# Fitting a helical minibinder to a TipAS domain

This site posed a problem of mixed chemistry: aromatic and aliphatic side chains lay among histidines, serines and acids. A binder had to cover the greasy surface without stranding polar groups away from water. The target was a TipAS antibiotic-recognition domain-containing protein from Bacillales, and the binder was an 84-residue, three-helix miniprotein. None of these binders was made or tested, so every structure and binding effect is a prediction.

Target sequence: MTEQNMFKGLNKEQWQEQLNEQNEYLRENYQYEIPVDDINSEELDESARESQEFMGKMAFALKEGWGVDDERVKHLISDHINFINDHIMELDAKGFVESTWFFVNDEFHKNMLEEQQIGLSYYLYTASVHYAQ

Starting binder: MSRKELIKKLFGNDPEKIEKFLLKMIFFDMSGYVGLRNYLEEKYEDSDEEDKEKIDEALEKFAEGQREFIKDFAELLEEVKKQQ

Folding the sequences together gives this model.
């Protein structure tokens, strides 16, 4: 794979085309489709930036030894949930706990978080539980 | 525990809850992929050919993992709806 081909394969338009191909398969085999038409590339960029910042700040908090019940950690989670509600979809504290529980138990999502920072999947879940109390 | 068992533990056999969760996870995964790509793009230009190849492989593995995740969810939704 050449450098030009790799970067072309990573742009947002080509990612959406891959989701459209997957939707053809899903419709044919499972009567389901991902709502690709509702995805705005600028909103996806903003969401990706916020998620990267949030996860980076959580990884930093973990590395600095901030407790899962630290008020600064709760503030990070609150800001993230508010962003999601303002820009993406309805999410409450319980829903966030359910998502982070799934992340720590589903190998695909767990590995993604652990590659960013060892312990991050567990830190995120445990912090979310304290936030939701 | 399998992915299907995890989802059933959270939402039982409720197809509406399972579908809402799938949509939430798809959006999270898409946002994560874009974030990973943007991060790696910043590093890619300064990387040697060996590191560029590792970056390419990581992105391909992510896309493959997301495809398998969505397929497992779709299979579960079909199974649950047939039991209705």
């Amino acid at each position: 794979m050449t450098e030009q081909n790799m970067f072309k394969g990573l742009n947002k338009e080509q990612w959406q085309e891959q989701l459209n191909e997957q939707n053809e398969y899903l419709r044919e085999n499972y009567q389901y489709e991902i709502p690709v038409d509702d995805i705005n590339s600028e909103e996806l960029d903003e969401s990706a930036r916020e998620s990267q910042e949030f996860m980076g700040k959580m990884a930093f908090a973990l590395k600095e030894g901030w407790g899962v019940d630290d008020e600064r950690v709760k503030h990070l989670i609150s800001d993230h949930i508010n962003f999601i509600n303002d820009h993406i979809m309805e999410l409450d504290a319980k829903g966030f706990v359910e998502s982070t529980w799934f992340f720590v138990n589903d190998e695909f999502h767990k590995n993604m978080l652990e590659e960013q920072q060892i312990g991050l999947s567990y830190y995120l879940y445990t912090a979310s539980v304290h936030y939701a109390q | 525990m399998s992915r299907k068992e995890l989802i059933k533990k959270l939402f039982g056999n409720d197809p509406e809850k399972i579908e809402k969760f799938l949509l939430k996870m798809i959006f999270f995964d898409m946002s994560g992929y874009v974030g990973l790509r943007n991060y790696l793009e910043e590093k890619y230009e300064d990387s040697d050919e060996e590191d560029k190849e590792k970056i390419d492989e990581a992105l391909e593995k992510f896309a493959e993992g997301q495809r398998e995740f969505i397929k497992d969810f779709a299979e579960l939704l079909e199974e649950v709806k047939k039991q209705q």

Each candidate was built on the working design, the best so far, and compared with it. Mutations always refer to the binder, and the residues they contact belong to the target.

## 1. F21K, M30E, D56Y

Binder F21 packed against target S99 and F102, M30 lay among W15, L19, I39 and L44, and D56 grazed M6. In this variant, the predicted interaction was greatly weakened. The binder shifted: K21 only brushed M89, E30 hydrogen-bonded to Q18 and Q22, and Y56 had no lasting partner. Putting charges into two largely nonpolar patches was the likely cost.

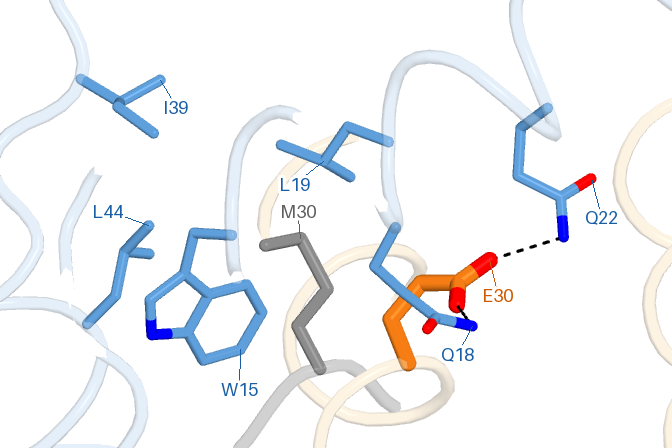
M30E near target W15, Q18, L19 and Q22, with the old side chain gray, the new one orange and target residues blue. Each close-up shows one of several predicted models, with close polar atoms joined by dashes; the text goes by what most predictions agree on, which may be fewer bonds.

## 2. S31L, Y33M

Binder S31 hydrogen-bonded to target S47, while Y33 rested on target L10 and W15. With both mutations, the modelled hold was essentially unchanged, and neither was kept. L31 packed against S47 and A48, and M33 lost steady contact. Either the old contacts mattered little or the new packing offset their loss.

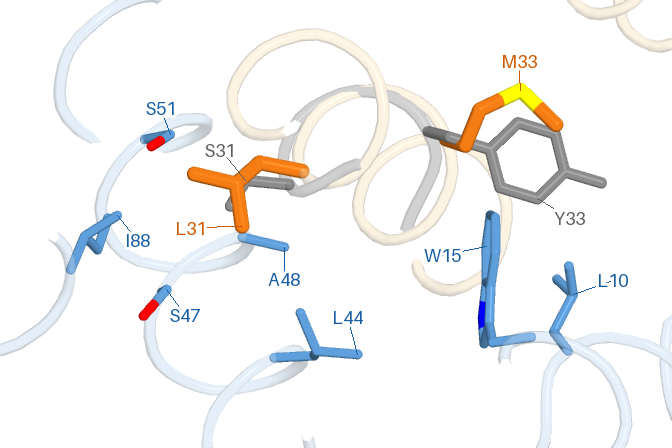
S31L and Y33M with target L10, W15, S47 and A48.

## 3. F11W, V34T

Binder F11 leaned on target E98, and V34 on L44 and A48. The computed call was worse. W11 still met E98, but T34 kept only A48, and binder F21 and F28 lost some packing. Threonine may have been too polar beside L44, though the larger ring could also have contributed.

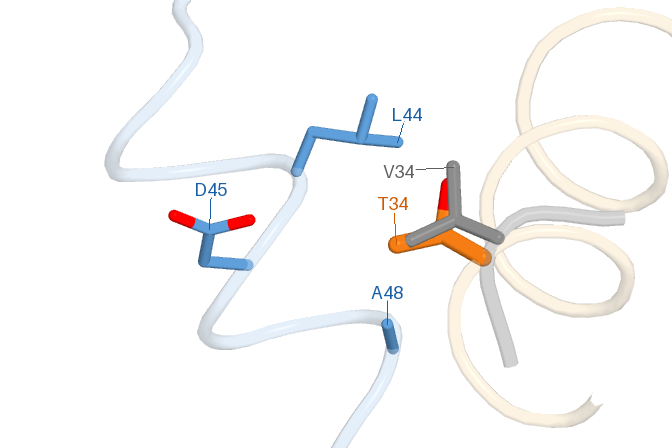
V34T beside target L44, D45 and A48.

## 4. L22V, E49D

Binder L22 touched target Y32, whereas E49 had no regular partner. Swapping in this pair left predicted binding about level, so the working design stayed. Neither new residue made steady contact, but binder E19 and F73 picked up a hydrogen bond and packing, respectively, with Y32, perhaps compensating.

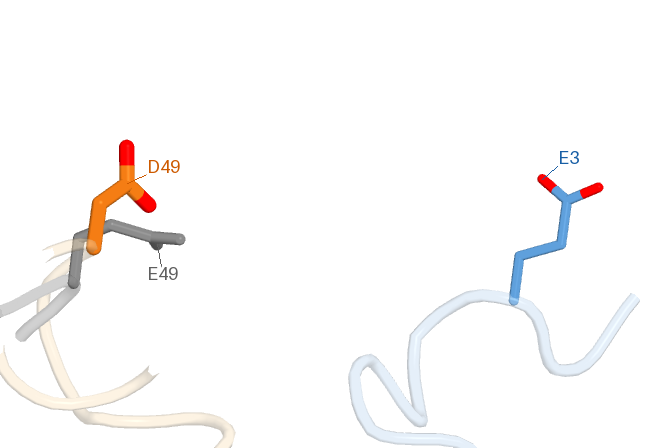
E49D shown with target E3.

## 5. F28Y, E45K

Binder F28 packed on target F103, and E45 sat in a loop without lasting contact. These changes boosted predicted binding, and both entered the working design. Y28 retained F103, added packing against M55 and H80, and hydrogen-bonded to H80, while K45 stayed unengaged. An aromatic ring with a polar tip plausibly suited this mixed pocket, although F28Y was never tried alone.

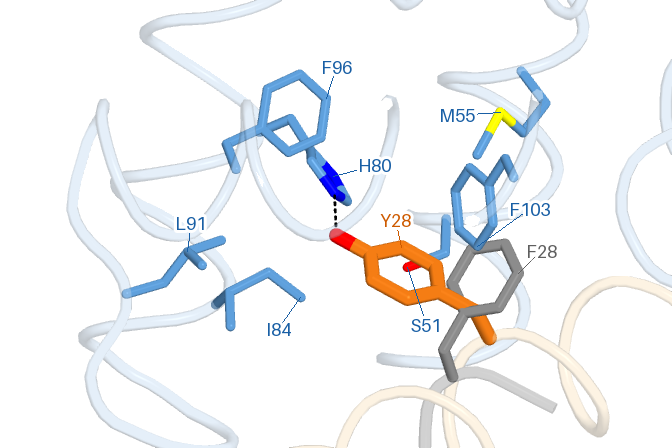
F28Y among target M55, H80, F96 and F103.

## 6. D56E, K71V

Binder D56 now grazed target F7, and K71 lay against Y30. The predicted interaction was preserved, and the mutations were not adopted. V71 touched Y25 and Y30, E56 had no stable contact, and binder E78 left Y30. Valine could apparently stand in for the nonpolar stem of lysine.

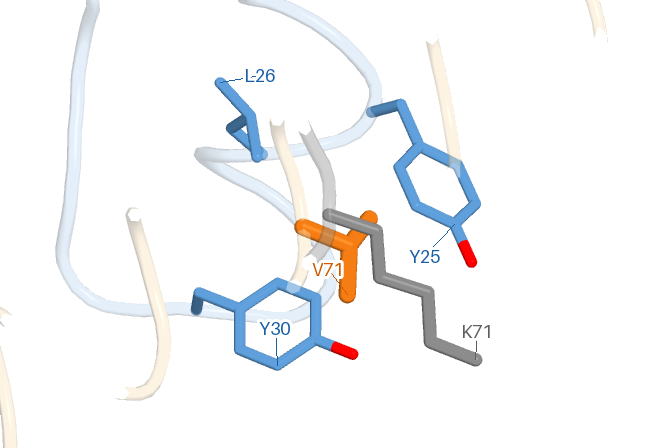
V71, from K71V, near target Y25, L26 and Y30.

## 7. F11I, Q66D, L77A

Binder F11, Q66 and L77 contacted target E98, F108 and Y32, respectively. With these mutations, the modelled hold loosened sharply. I11 and A77 no longer reached their partners, and D66 placed a carboxylate against F108. Binder E19 and L22 also lost interactions with Y32. Lost packing and a charge beside an aromatic ring probably compounded each other.

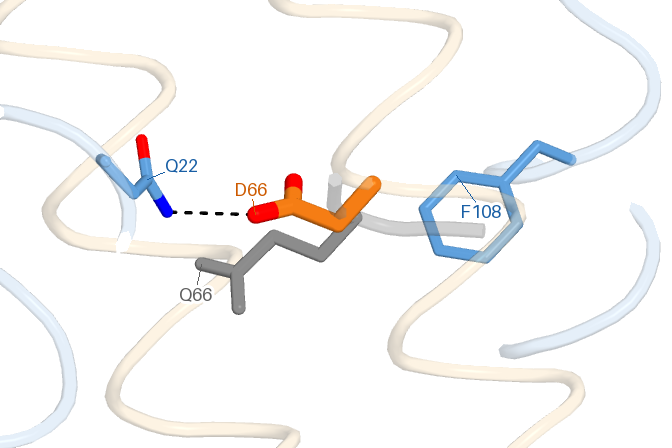
Q66D with target Q22 and F108.

## 8. F21I, R67D

Binder F21 covered target S99 and F102, and R67 ran along Q22. The prediction came out far worse. D67 hydrogen-bonded to Q22, but I21 moved to M89 and the binder changed position. The same shift toward M89 had accompanied F21K, suggesting that the ring helped seat the binder and that hydrophobicity alone was insufficient. Both candidates carried other mutations, however.

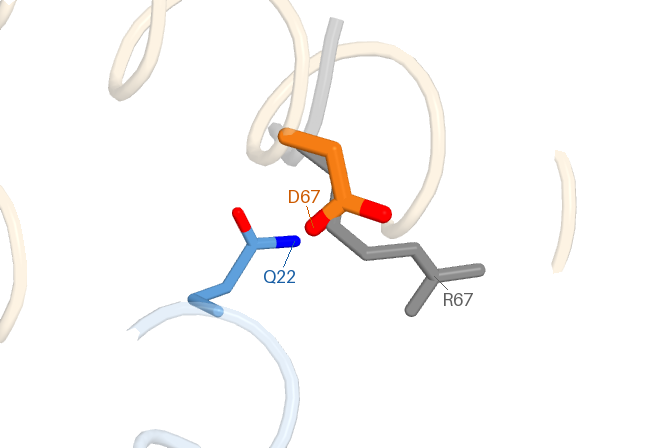
R67D next to target Q22.

## 9. D29T, L36F, N38E

Binder D29 hydrogen-bonded to target H109, while L36 and N38 lacked steady partners. Swapping in all three gave a stronger predicted binder, which became the working design. T29 kept the H109 bond and added packing on F108, F36 remained unengaged, and E38 skimmed R49 and Q52. Threonine plausibly offered a hydrogen bond without a charge beside the aromatic ring, but its contribution was not isolated.

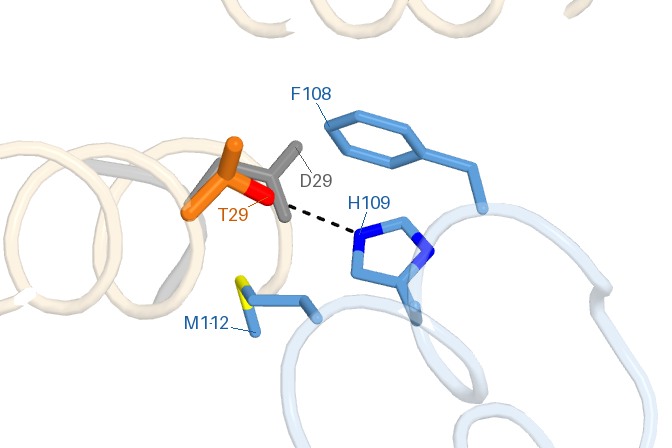
D29T beside target F108, H109 and M112.

## 10. L23Q, I70L

Binder L23 packed against target P35 and I39, and I70 against Q22 and I34. The changes impaired predicted binding. Q23 traded its packing for a hydrogen bond to the P35 backbone. L70 exchanged I34 for L26, and binder R67 lost Q22. The new polar bond probably did not repay the disturbed nonpolar fit.

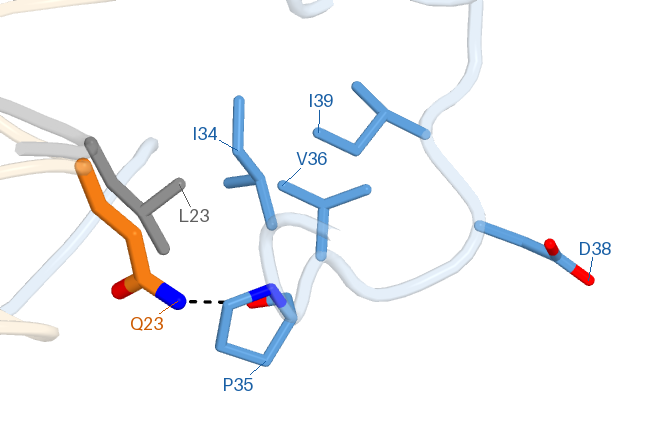
L23Q near target I34, P35 and I39.

## 11. M30K, Q66Y, R67K

Binder M30 now packed on target L10 and W15, Q66 brushed F108, and R67 lay along Q22 with a backbone hydrogen bond to it. In this variant, the computed interaction was weakened. K30 kept only W15 and K67 disengaged, while Y66 packed on F108 as binder F69 left it. Together with M30E, this hinted that position 30 disliked either charge.

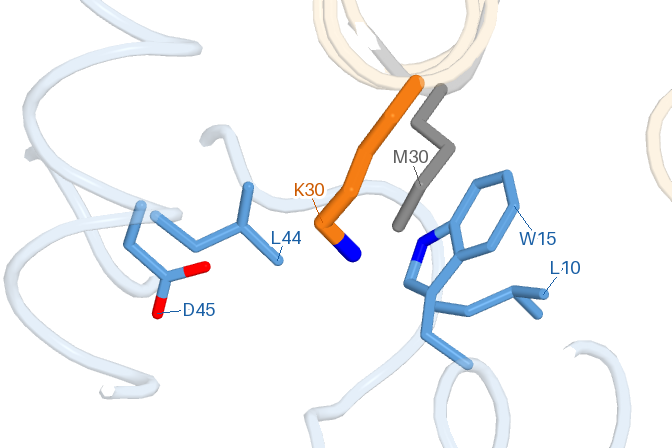
M30K among target L10, W15, L44 and D45.

## 12. L22F, A58L

Binder L22 met target Y32, and A58 had no consistent contact. With this pair, the predicted hold loosened. F22 reached both Y32 and I34, and L58 found no partner, but binder F21, L23 and F27 each lost some packing. Extra bulk may have nudged the second helix, though the contacts left the cause unclear.

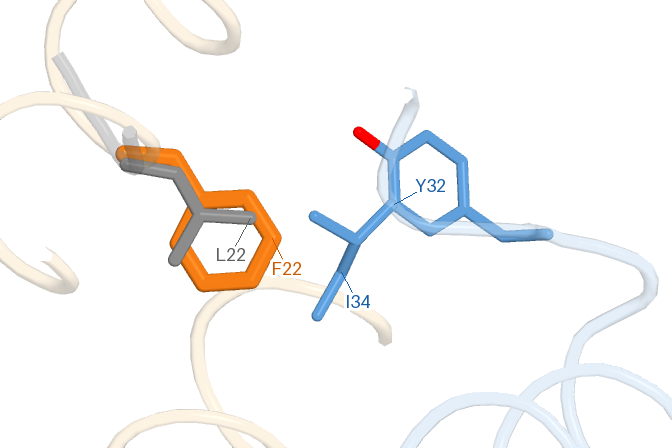
L22F against target Y32 and I34.

## 13. L6N, E19I, F27P

Binder L6 packed on target W101, F102, N105 and D106, and E19 hydrogen-bonded to Y32. F27 nestled among L44, S47, A48, S51, I84 and I88. The modelled call was worse. N6 retained W101 and bonded to the N105 backbone, I19 packed on L26 and Y32, and P27 touched only S47. Proline likely left the pocket underfilled and strained the helix.

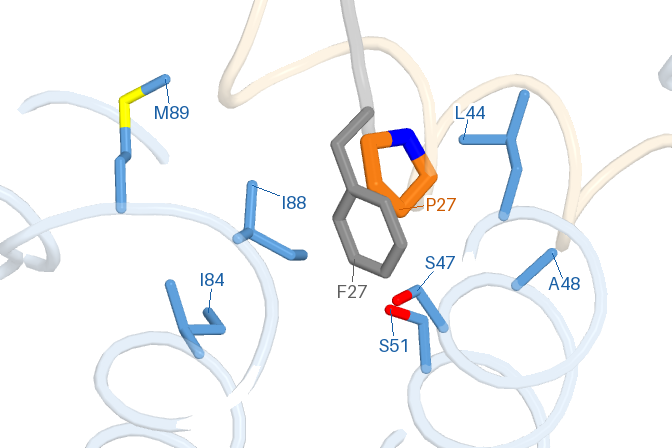
F27P amid target L44, S47, I84 and I88.

## 14. E19R, K24Q, E78D

Binder E19 engaged target Y32 and P35, K24 lay across M89 and L91, and E78 touched Y30. Swapping these in produced a weaker predicted binder. R19 and D78 only skimmed their tyrosines, Q24 lost L91, and binder T29 lost its H109 bond. Even these charged residues seemed to contribute through reach and packing.

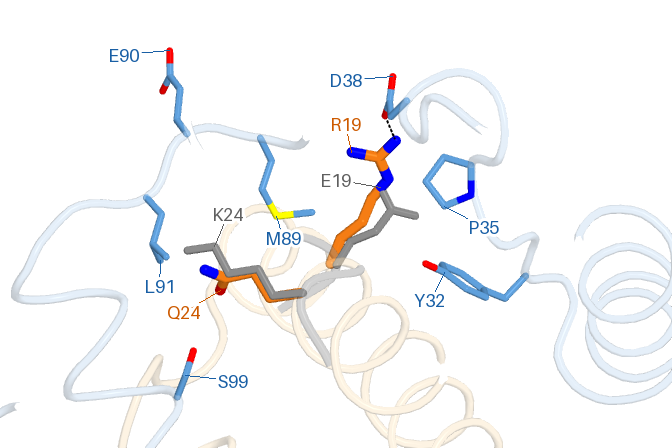
K24Q and E19R with target Y32, P35, M89 and L91.

## 15. I70S, E75V

Binder I70 contacted target Q22 and I34, and E75 rested on Y30. The changes reduced predicted binding. V75 stayed on Y30, while S70 gave up packing for a hydrogen bond to Q22. As with I70L, both the I34 contact and binder R67's grip on Q22 disappeared, suggesting that isoleucine's shape mattered.

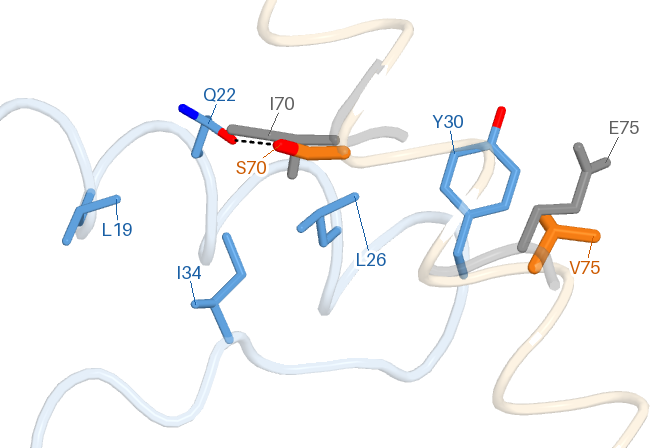
I70S and E75V near target Q22, Y30 and I34.

## 16. E41P, F62W

Binder E41 packed on target F7, and F62 on F108 and M112. In this variant, the modelled interaction was weakened. P41 lost F7, and W62 kept M112 but traded F108 for a hydrogen bond to E115. Proline may have distorted the second helix, or the indole may have fitted less well.

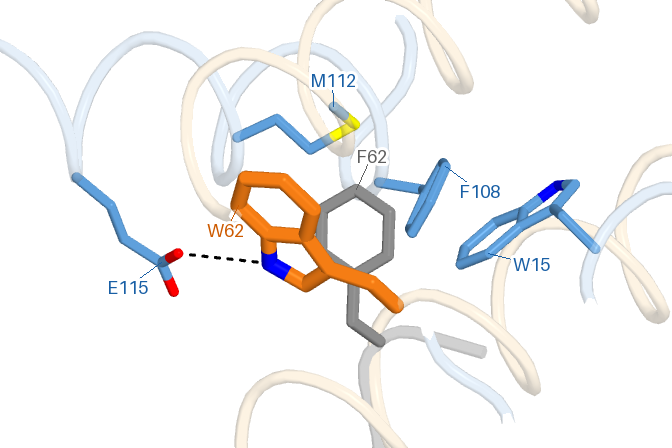
F62W with target F108, M112 and E115.

## 17. L6M, L10M, V34A

Binder L6 and L10 covered the target surface around W101, while V34 touched target L10. With these mutations, the predicted hold loosened greatly. Binder M6 lost F102, M10 kept E98 and W101, and A34 merely grazed G9 and Q52. Flexible methionines and a smaller alanine probably packed less snugly, although such modest changes did not fully explain the size of the drop.

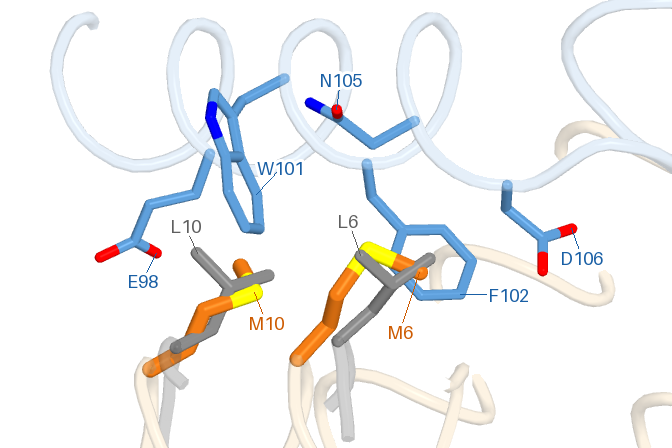
L6M and L10M beside target E98, W101, F102 and N105.

## 18. Y28M, I70L, A74E

Binder Y28 hydrogen-bonded to target H80 and packed on M55 and F103. I70 met Q22 and I34, and A74 sat against Y30 and Y32. The computed call was far worse. The binder moved, leaving M28 with only F103, L70 with L26 and E74 with Y30. Losing the H80 bond likely hurt, but so could the leucine or a charge beside the tyrosines.

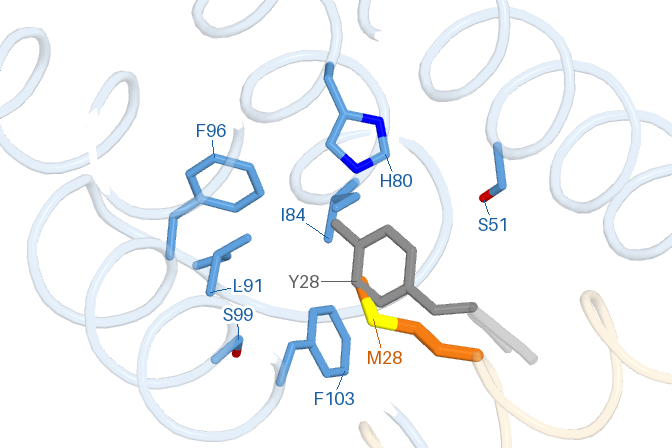
Y28M among target H80, F96 and F103.

## 19. F27G, F69Y

Binder F27 occupied the target pocket lined by L44, A48, I84 and I88, and F69 packed on F108 and H109. Swapping in this pair weakened predicted binding. Y69 kept both partners, but G27 made no steady contact, and binder T29 and S31 lost hydrogen bonds. As with proline, the vacated pocket was the likely problem, and glycine also favors helices poorly.

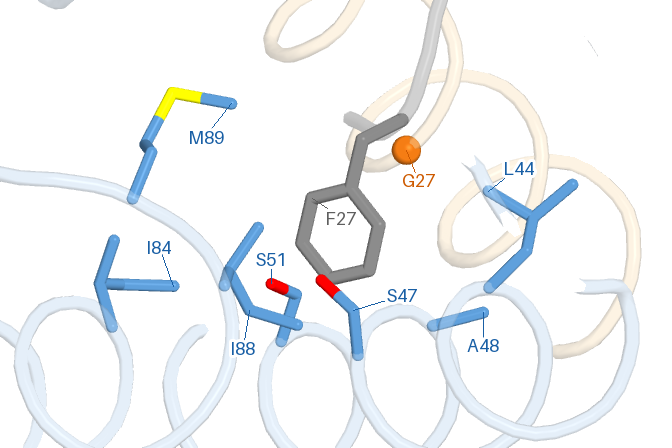
F27G with target L44, A48, I84 and I88.

## What the predictions favored

The best design came from candidate 9 and carried F28Y, D29T, L36F, N38E and E45K. Its predicted binding was far better than that of the starting design, with a confidently modelled interface.

Final binder: MSRKELIKKLFGNDPEKIEKFLLKMIFYTMSGYVGFREYLEEKYKDSDEEDKEKIDEALEKFAEGQREFIKDFAELLEEVKKQQ

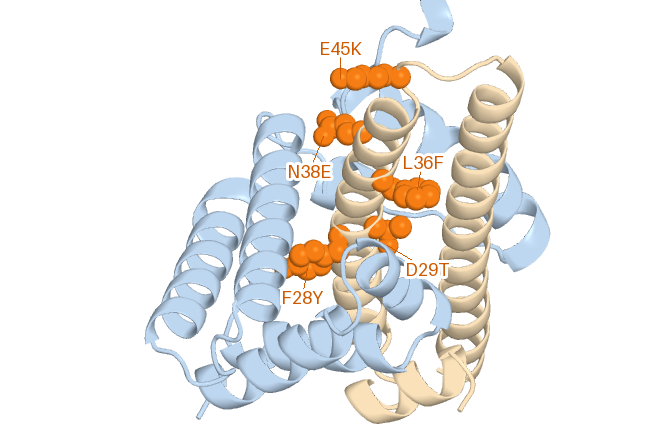
The final complex, with the target pale blue, the binder pale orange and side chains differing from the start as orange spheres.

Mutations always came in groups, so these preferences were inferences. The binder's second helix carried the core of the interface. There the predictions favored aromatic rings at 21, against target F102, and at 27, against I84 and I88. They also favored side chains combining packing with a hydrogen bond: tyrosine at 28 for target H80, and threonine at 29 for H109 and F108.

Around that core, they favored nonpolar residues at binder positions 23, 30 and 34, leucines at 6 and 10 against target W101, and isoleucine at 70 against I34. Positions 22, 31, 33, 56 and 71 tolerated some substitutions.

The predictions argued against charge at binder position 30, loss of the rings at 21, 27 or 28, proline or glycine in the second helix, and trading established packing for a hydrogen bond. Polar groups fared best where the packing was kept as well.